Side-chain swaps in a nanobody against a biotin attachment protein

The target was the biotin attachment protein from Dictyoglomus, possibly a single domain of it.

Target sequence: MVKNIVMPKVSDVMENGTVTTWLKKEGEKIQKGEPLLEIEVEKAIMEIESEYDGYLRKILVKEGETVPVGTVLAYVTDTLDEEIPE

Starting nanobody, numbered sequentially along the chain: QVQLQESGGGLVQAGGSLRVSCAASGRTSSIGVTAWFRQAPGKEREFLAAMNSEGMKMYGDSVRGRFTISRDYAKNSVDLQLDGLRPEDTAVYYCAAAESSDLTVNDALYEYWGQGTQVTVSS

Folding the sequences together gives this model.
Amino acid sequence: MVKNIVMPKVSDVMENGTVTTWLKKEGEKIQKGEPLLEIEVEKAIMEIESEYDGYLRKILVKEGETVPVGTVLAYVTDTLDEEIPE
Amino acid sequence: QVQLQESGGGLVQAGGSLRVSCAASGRTSSIGVTAWFRQAPGKEREFLAAMNSEGMKMYGDSVRGRFTISRDYAKNSVDLQLDGLRPEDTAVYYCAAAESSDLTVNDALYEYWGQGTQVTVSS
Repeated sequence: MVKNIVMPKVSDVMENGTVTTWLKKEGEKIQKGEPLLEIEVEKAIMEIESEYDGYLRKILVKEGETVPVGTVLAYVTDTLDEEIPE
Repeated sequence: QVQLQESGGGLVQAGGSLRVSCAASGRTSSIGVTAWFRQAPGKEREFLAAMNSEGMKMYGDSVRGRFTISRDYAKNSVDLQLDGLRPEDTAVYYCAAAESSDLTVNDALYEYWGQGTQVTVSS
């Protein structure tokens, strides 16, 4: 099953966040609770942990990009063989 | 209704480490976020790190990679590990908290403040 990693809302006033660093590569196995990426909000850095066990299949938002809260940042699947959106 | 008390400050040589701790008392179950700030004489108060009740963490850019916020379950405290200390890290370190779980650098949104603990880094 395809699961989405989204830009989290970390405060009531947050509208956007910037992806600064991906800590995992496409195709890499990941575990729930494992650091997956860093984002910048309010000139501070947050480390975002994976909510899922699985494989990081596709990164949709690259380092340096600013996107709204709720934007899909990446796809995670249970296996490497699963079809993913484009 | 929430009281915060910092501890662990002191004098340390450049390159050294300290751990400062924030103990909360009173209606501690209402705390949604705990943060650390610092203020040196003549300077504005600076955000260092915050941690909410869900375990999400936020770090100020100037201390990223050197300072680590964590919860000490044995002491029931929110701690800040200060590594790679430099003389410019000399300041009073303040613990702050709010009932909201919002992670923010804005000191005006924190409702409770400790008295501060002095960290002095000698060259």

All structures and outcomes here were computed, and no affinity was measured.

Round 1 evaluated p.Tyr59Phe and p.Ser101Asn. This binder was predicted to bind about as strongly as the starting design, which remained the working design. In CDR2, residue 59 kept its hydrogen bond to target Ile45, a link between backbones that did not involve the tyrosine hydroxyl. In CDR3, either side chain at 101 only grazed target Val10.

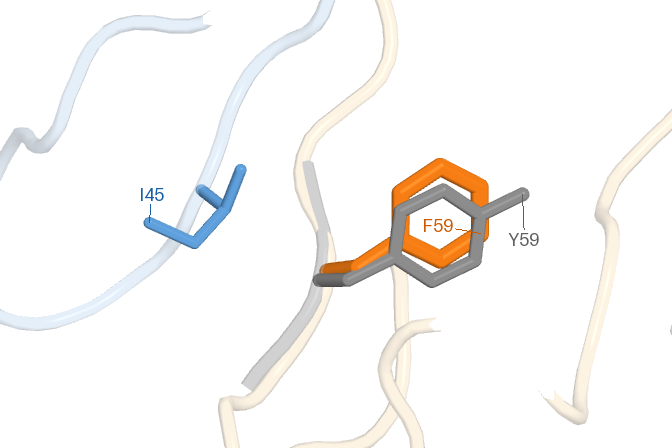
The p.Tyr59Phe swap beside target Ile45, with the old side chain gray, the new one orange and target residues blue. The close-ups each come from a single predicted structure, whose polar contacts are dashed; some don't hold up in repeat predictions, and the text doesn't count them.

In round 2, the sequence containing p.Leu103Ile, p.Thr104Lys and p.Asn106Arg was predicted to bind far more loosely, and no reliable complex emerged. These CDR3 swaps replaced Leu103, which had packed against target Val10 and Met46 and bonded to Val10 backbone to backbone; Thr104, which had hydrogen-bonded to target Glu42; and Asn106, which had brushed Glu42. Two positive charges near that glutamate evidently could not make up for the disruption.

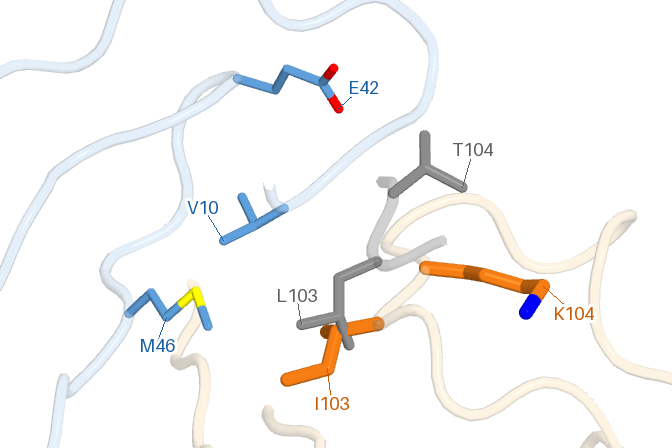
The p.Leu103Ile and p.Thr104Lys swaps with target Val10, Glu42 and Met46.

Round 3 tested p.Leu103Phe alone, and the result was a looser predicted binder whose placement was uncertain. Phenylalanine is hydrophobic too, so the surface formed by target Val10 and Met46 probably required leucine's size and shape. Leu103 stayed.

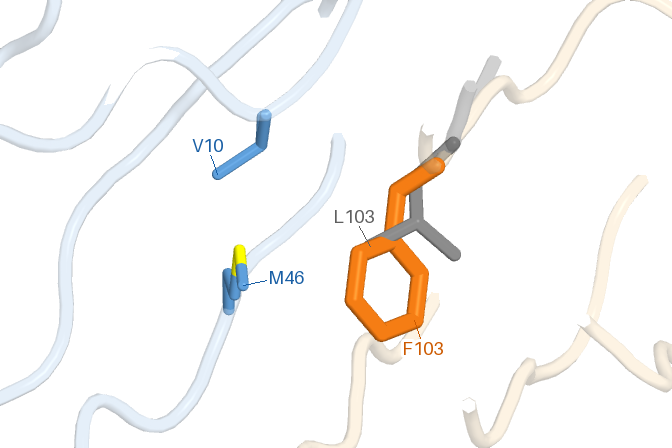
The p.Leu103Phe swap with target Val10 and Met46.

Round 4 assessed p.Val105Thr; the binder outperformed the working design in the prediction and replaced it. In CDR3, Val105 had rested against target Glu42 and hydrogen-bonded to it through the backbone. Threonine kept that bond and added one from its side chain. It resembles valine with a hydroxyl in place of a methyl, which probably suited the carboxylate without upsetting the fit.

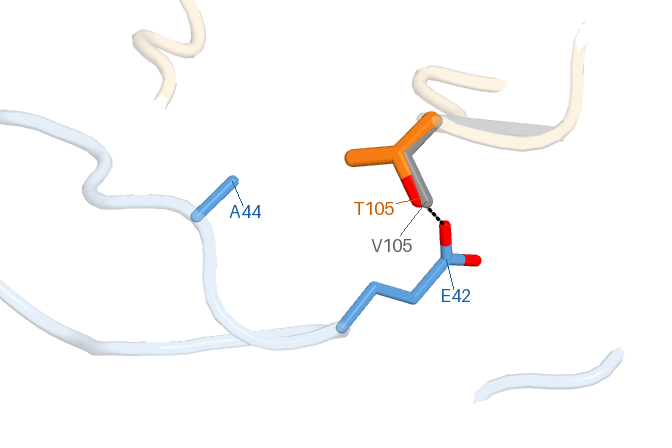
The p.Val105Thr swap with target Glu42 and Ala44.

With p.Lys57Met, p.Leu103Gln and p.Thr105Ile in round 5, predicted binding weakened sharply, leaving no trustworthy pose. Lys57 in CDR2 had only skimmed target Ile45, Met46 and Glu47. Glutamine brought an amide to a hydrophobic contact, and isoleucine removed the hydroxyl that had bonded to target Glu42. Any of the three could have contributed.

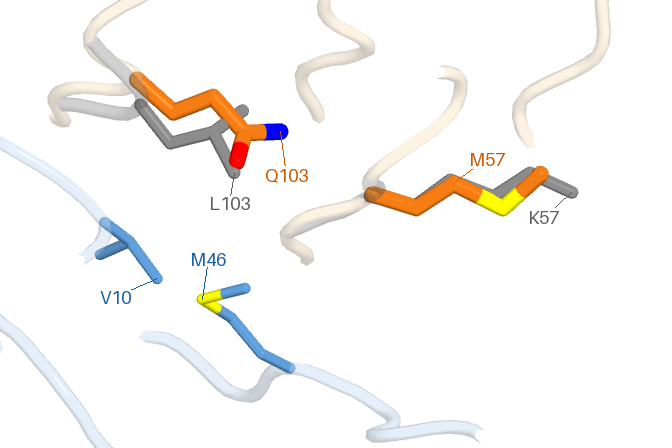
The p.Leu103Gln and p.Lys57Met swaps, overlaid on the earlier pose, with target Val10 and Met46.

Round 6 evaluated p.Tyr59Met and p.Asp102Asn. This binder was predicted to bind more strongly and became the working design. Met59 preserved the backbone bond to target Ile45. In CDR3, Asp102 had packed against target Ser11 and bonded to the backbone of target Asp12, but lay close to that residue's negative charge. Neutral asparagine kept both contacts and also packed against Asp12. Relief of repulsion was a plausible explanation, although the swaps were not separated.

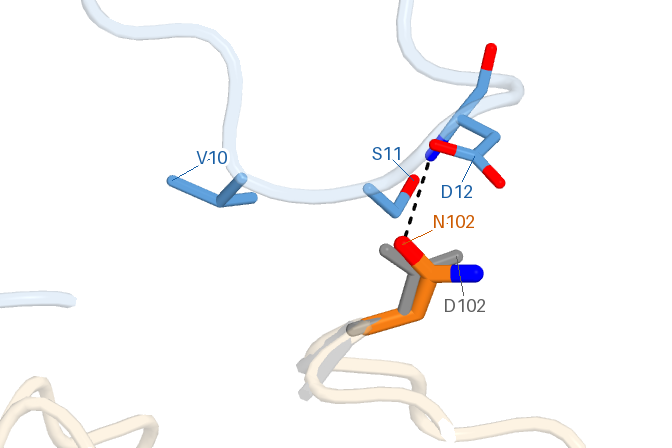
The p.Asp102Asn swap with target Val10, Ser11 and Asp12.

In round 7, the sequence containing p.Lys57Trp, p.Met59Ile and p.Asn102His was predicted to bind far more loosely. Trp57 gained packing on target Glu47 and Ile59 on target Ile45, but His102 lost the contacts with target Asp12. Elsewhere, binder Met56 left target Met46 and binder Met58 left target Val41. Binder Asp61 engaged target Lys43 while approaching the like charge of target Glu40. The binder appeared to have shifted, trading old contacts for less useful ones.

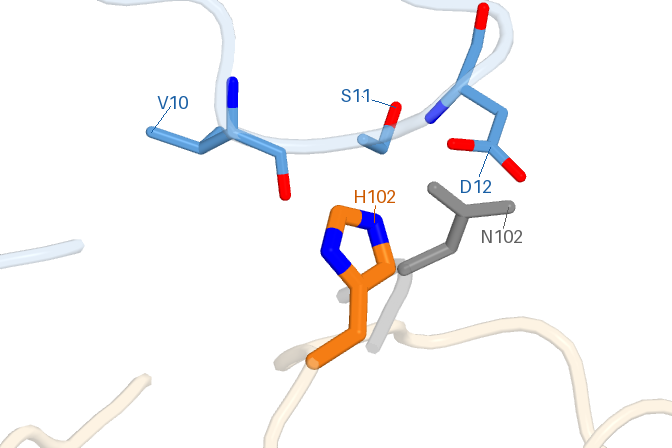
The p.Asn102His swap with target Val10, Ser11 and Asp12.

Round 8 tested p.Asn102His with p.Thr105Val, giving a much looser predicted binder with no dependable pose. The pair removed the amide that had bonded to target Asp12 and the hydroxyl that had bonded to target Glu42. Valine had been compatible with a complex earlier, which cast suspicion on the bulkier histidine without isolating it.

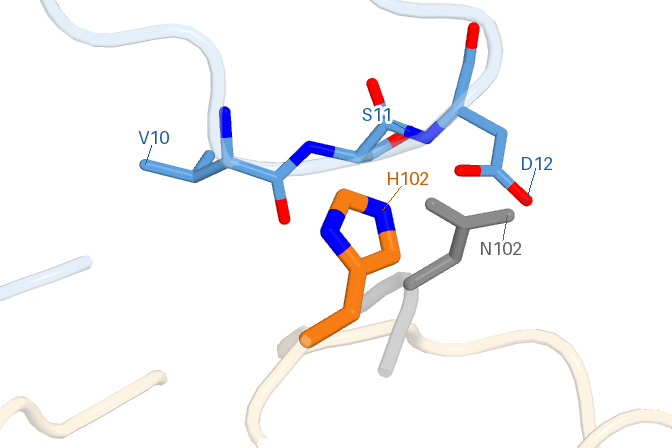
The p.Asn102His swap near target Val10, Ser11 and Asp12.

Round 9 assessed p.Ser101Ala, p.Leu103Tyr and p.Thr105Lys; the modelled binder greatly underperformed the working design and could not be placed reliably. Ser101 had made little contact. The likelier causes were another aromatic ring beside target Val10 and Met46, and a long lysine where a short hydroxyl-bearing side chain had met target Glu42.

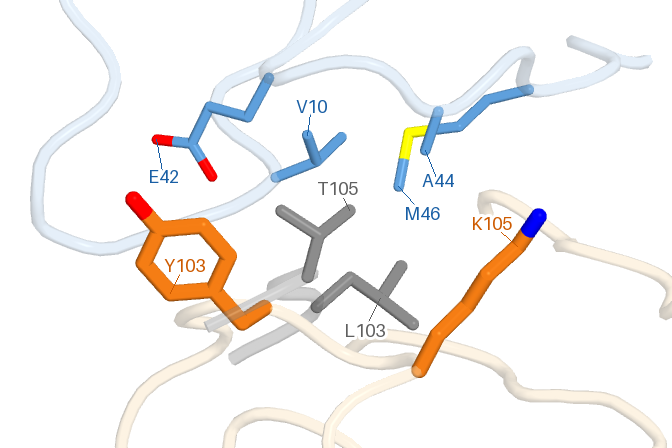
The p.Leu103Tyr and p.Thr105Lys swaps with target Val10, Glu42, Ala44 and Met46.

With p.Met58Ser, p.Ser101Gln and p.Thr104Ile in round 10, predicted binding fell steeply, and the pose became uncertain. Met58 in CDR2 had covered target Val41, Ala44 and Met46, a nonpolar patch that serine was probably too small to fill. Isoleucine also lacked the hydroxyl that Thr104 had offered target Glu42. The separate costs remained unknown.

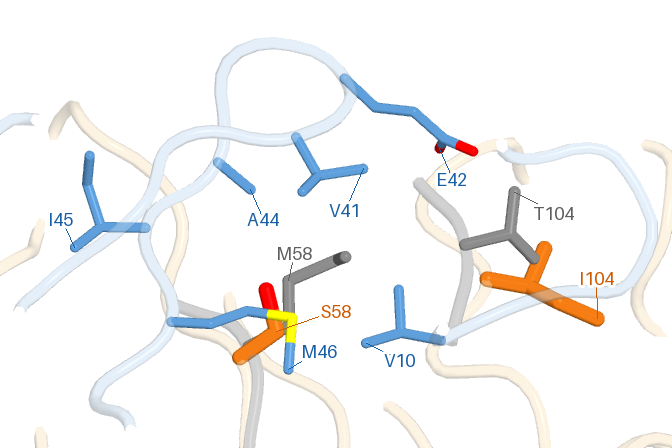
The p.Met58Ser and p.Thr104Ile swaps, overlaid on the earlier pose, with target Val10, Val41, Glu42, Ala44, Ile45 and Met46.

Round 11 evaluated p.Met56Trp. This binder was predicted to bind about as strongly as the working design and was not adopted. In CDR2, Met56 had packed against target Met46, and the larger ring reached target Pro8 and Val10 as well. However, binder Met58 lost its own contact with Met46, so gain and loss may have cancelled.

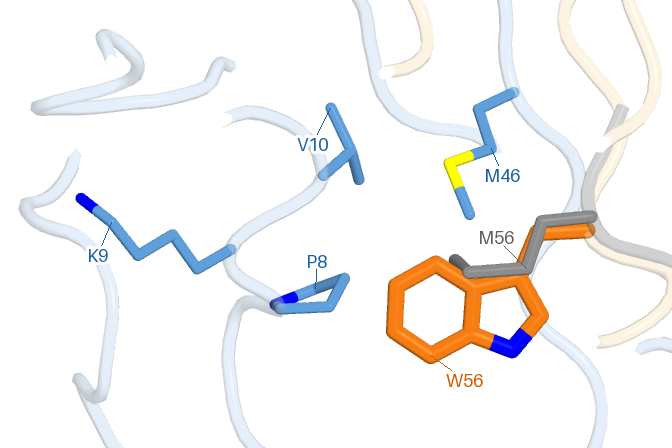
The p.Met56Trp swap with target Pro8, Lys9, Val10 and Met46.

In round 12, the sequence containing p.Asn102Ser and p.Asn106Thr was predicted to bind more loosely. Ser102 still touched target Ser11 and bonded to the backbone of target Asp12, but no longer packed against Asp12. Residue 106 remained marginal to target Glu42, suggesting that the shorter side chain at 102 was the cause.

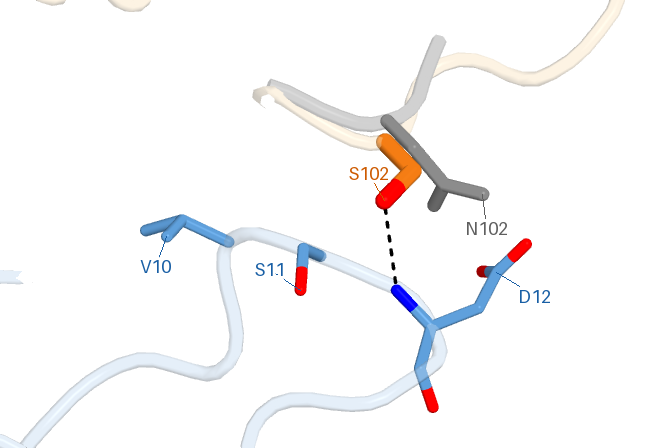
The p.Asn102Ser swap with target Val10, Ser11 and Asp12.

Round 13 tested p.Met56Trp, p.Met58Leu and p.Ser101Asp, yielding a tighter predicted binder that became the working design. Trp56 packed against target Val10 and Met46. Leu58 retained target Ala44 and Met46 and exchanged target Val41 for Ile45. Asp101 only grazed Val10, and binder Leu103 lost its contact with Met46. Since tryptophan alone had made little difference, branched leucine may have complemented it better than methionine, though a contribution from Asp101 could not be excluded.

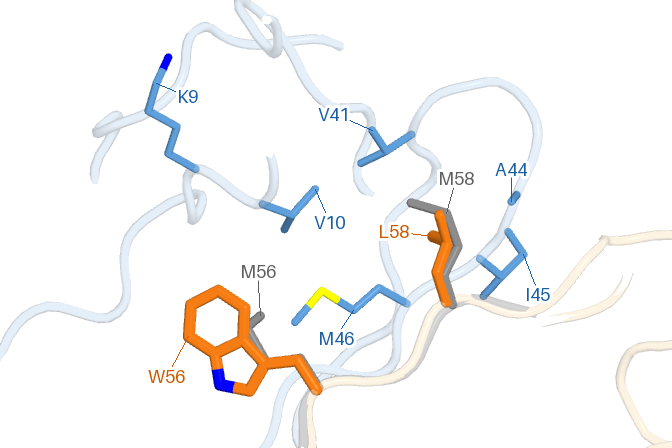
The p.Met58Leu and p.Met56Trp swaps with target Lys9, Val10, Val41, Ala44, Ile45 and Met46.

Round 14 assessed p.Lys57Phe; the binder fell far short of the working design in the prediction, with no credible pose. Lys57 had made only glancing contact with target Ile45, Met46 and Glu47, so its contacts did not explain the size of the loss.

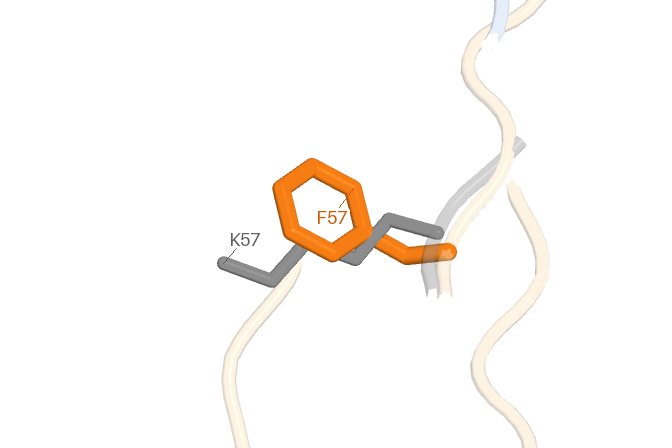
The p.Lys57Phe swap, overlaid on the earlier pose, with no target residue close enough to be drawn.

With p.Trp56Ser, p.Lys57Arg and p.Thr105Arg in round 15, predicted binding weakened greatly, and no reliable complex formed. Serine removed the ring that had covered target Val10 and Met46, and Arg105 displaced the hydroxyl bonded to target Glu42. Arg57 preserved the charge, but its own effect could not be distinguished.

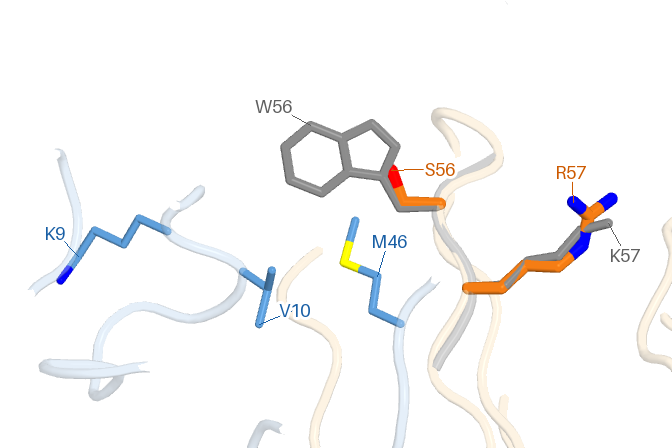
The p.Trp56Ser and p.Lys57Arg swaps, overlaid on the earlier pose, with target Lys9, Val10 and Met46.

Round 16 evaluated p.Leu58Trp and p.Asn102Thr. This binder was predicted to bind far more weakly and had no settled pose. Tryptophan may have crowded the place where leucine had met target Ala44, Ile45 and Met46. Threonine replaced an asparagine that by now hydrogen-bonded to both the backbone and the side chain of target Asp12.

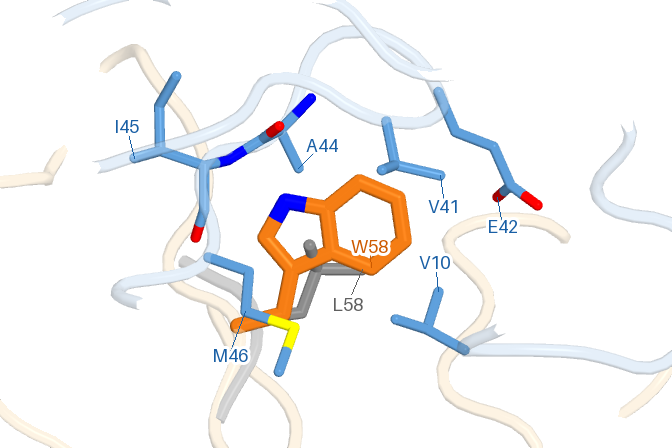
The p.Leu58Trp swap, overlaid on the earlier pose, with target Val10, Val41, Glu42, Ala44, Ile45 and Met46.

In round 17, the sequence containing p.Trp56Ala was predicted to bind far more loosely, without a dependable pose. A lone methyl group presumably could not reach target Val10 and Met46. Because methionine had also served here, the requirement seemed to be hydrophobic bulk, aromatic or not.

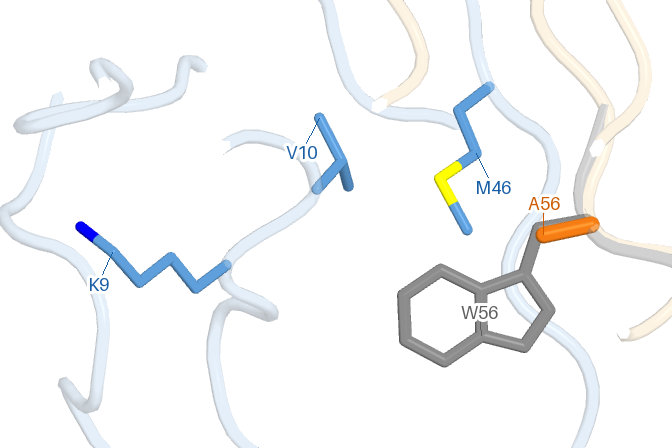
The p.Trp56Ala swap, overlaid on the earlier pose, with target Lys9, Val10 and Met46.

Round 18 tested p.Leu58Met and p.Asn102Asp, producing a looser predicted binder. Met58 regained target Val41 but lost target Ile45 and Met46, while binder Leu103 recovered its contact with Met46. Asp102 lost the side-chain bond to target Asp12 and brought like charges together again. Either reversion could have been costly.

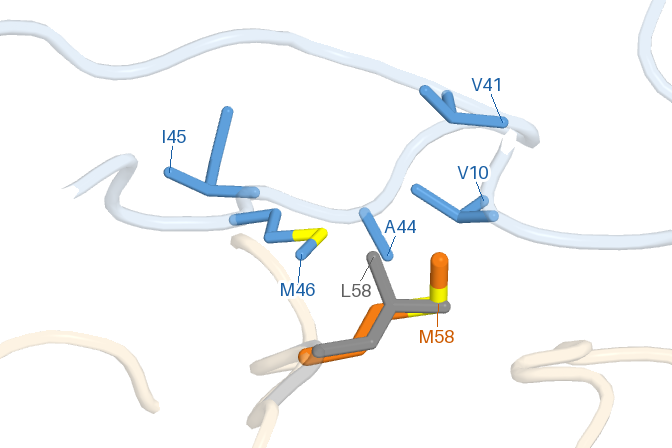
The p.Leu58Met swap with target Val10, Val41, Ala44, Ile45 and Met46.

Round 19 assessed p.Met59Tyr and p.Asn102Asp; the binder underperformed the working design in the prediction. Tyr59 kept the backbone bond to target Ile45, whereas Asp102 again traded a hydrogen bond for repulsion from target Asp12. This mirrored round 6 and pointed toward the charge at 102, although that swap was never tested alone.

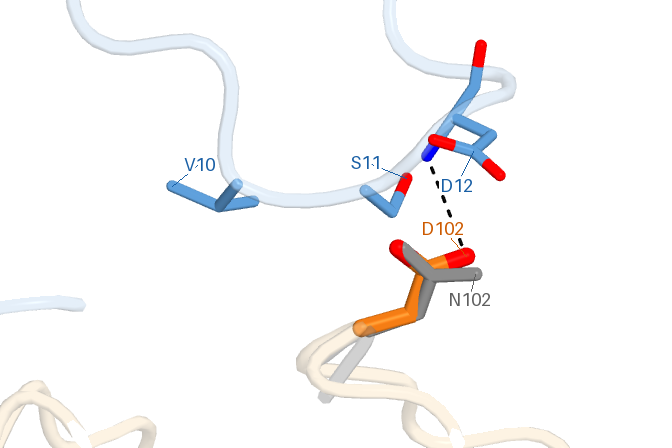
The p.Asn102Asp swap with target Val10, Ser11 and Asp12.

The best design came from round 13 and carried p.Met56Trp, p.Met58Leu, p.Tyr59Met, p.Ser101Asp, p.Asp102Asn and p.Val105Thr. It was predicted to bind far more strongly than the starting nanobody, through a confidently modelled interface.

Final sequence: QVQLQESGGGLVQAGGSLRVSCAASGRTSSIGVTAWFRQAPGKEREFLAAMNSEGWKLMGDSVRGRFTISRDYAKNSVDLQLDGLRPEDTAVYYCAAAESDNLTTNDALYEYWGQGTQVTVSS

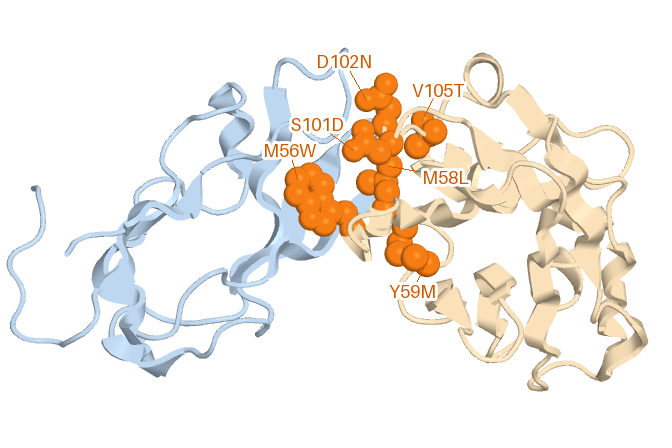
The whole final complex, with the target pale blue, the binder pale orange and the side chains that differ from the start as orange spheres.

The predictions favored covering the target's nonpolar patch with well-matched side chains: a large hydrophobic one at binder position 56 against Val10 and Met46, leucine at 58 against Ala44, Ile45 and Met46, and leucine at 103 against Val10. Backbone bonds from binder 59 to target Ile45 and from binder 103 to target Val10 accompanied this packing. In the framework, Arg64 formed a salt bridge with target Glu38 and packed against Ile45, and Phe47 touched target Ala44, though neither binder residue was varied.

At the target's acidic residues, the predictions favored compact, neutral hydrogen-bond donors: Asn102 for Asp12, and Thr104 and Thr105 for Glu42. They argued against a small side chain at binder 56, an aromatic ring at 103 and replacing Lys57, especially with phenylalanine. On the weaker evidence of combined swaps, they also disfavored a negative charge or histidine at 102, very small or very large residues at 58, and long basic side chains at 104 or 105.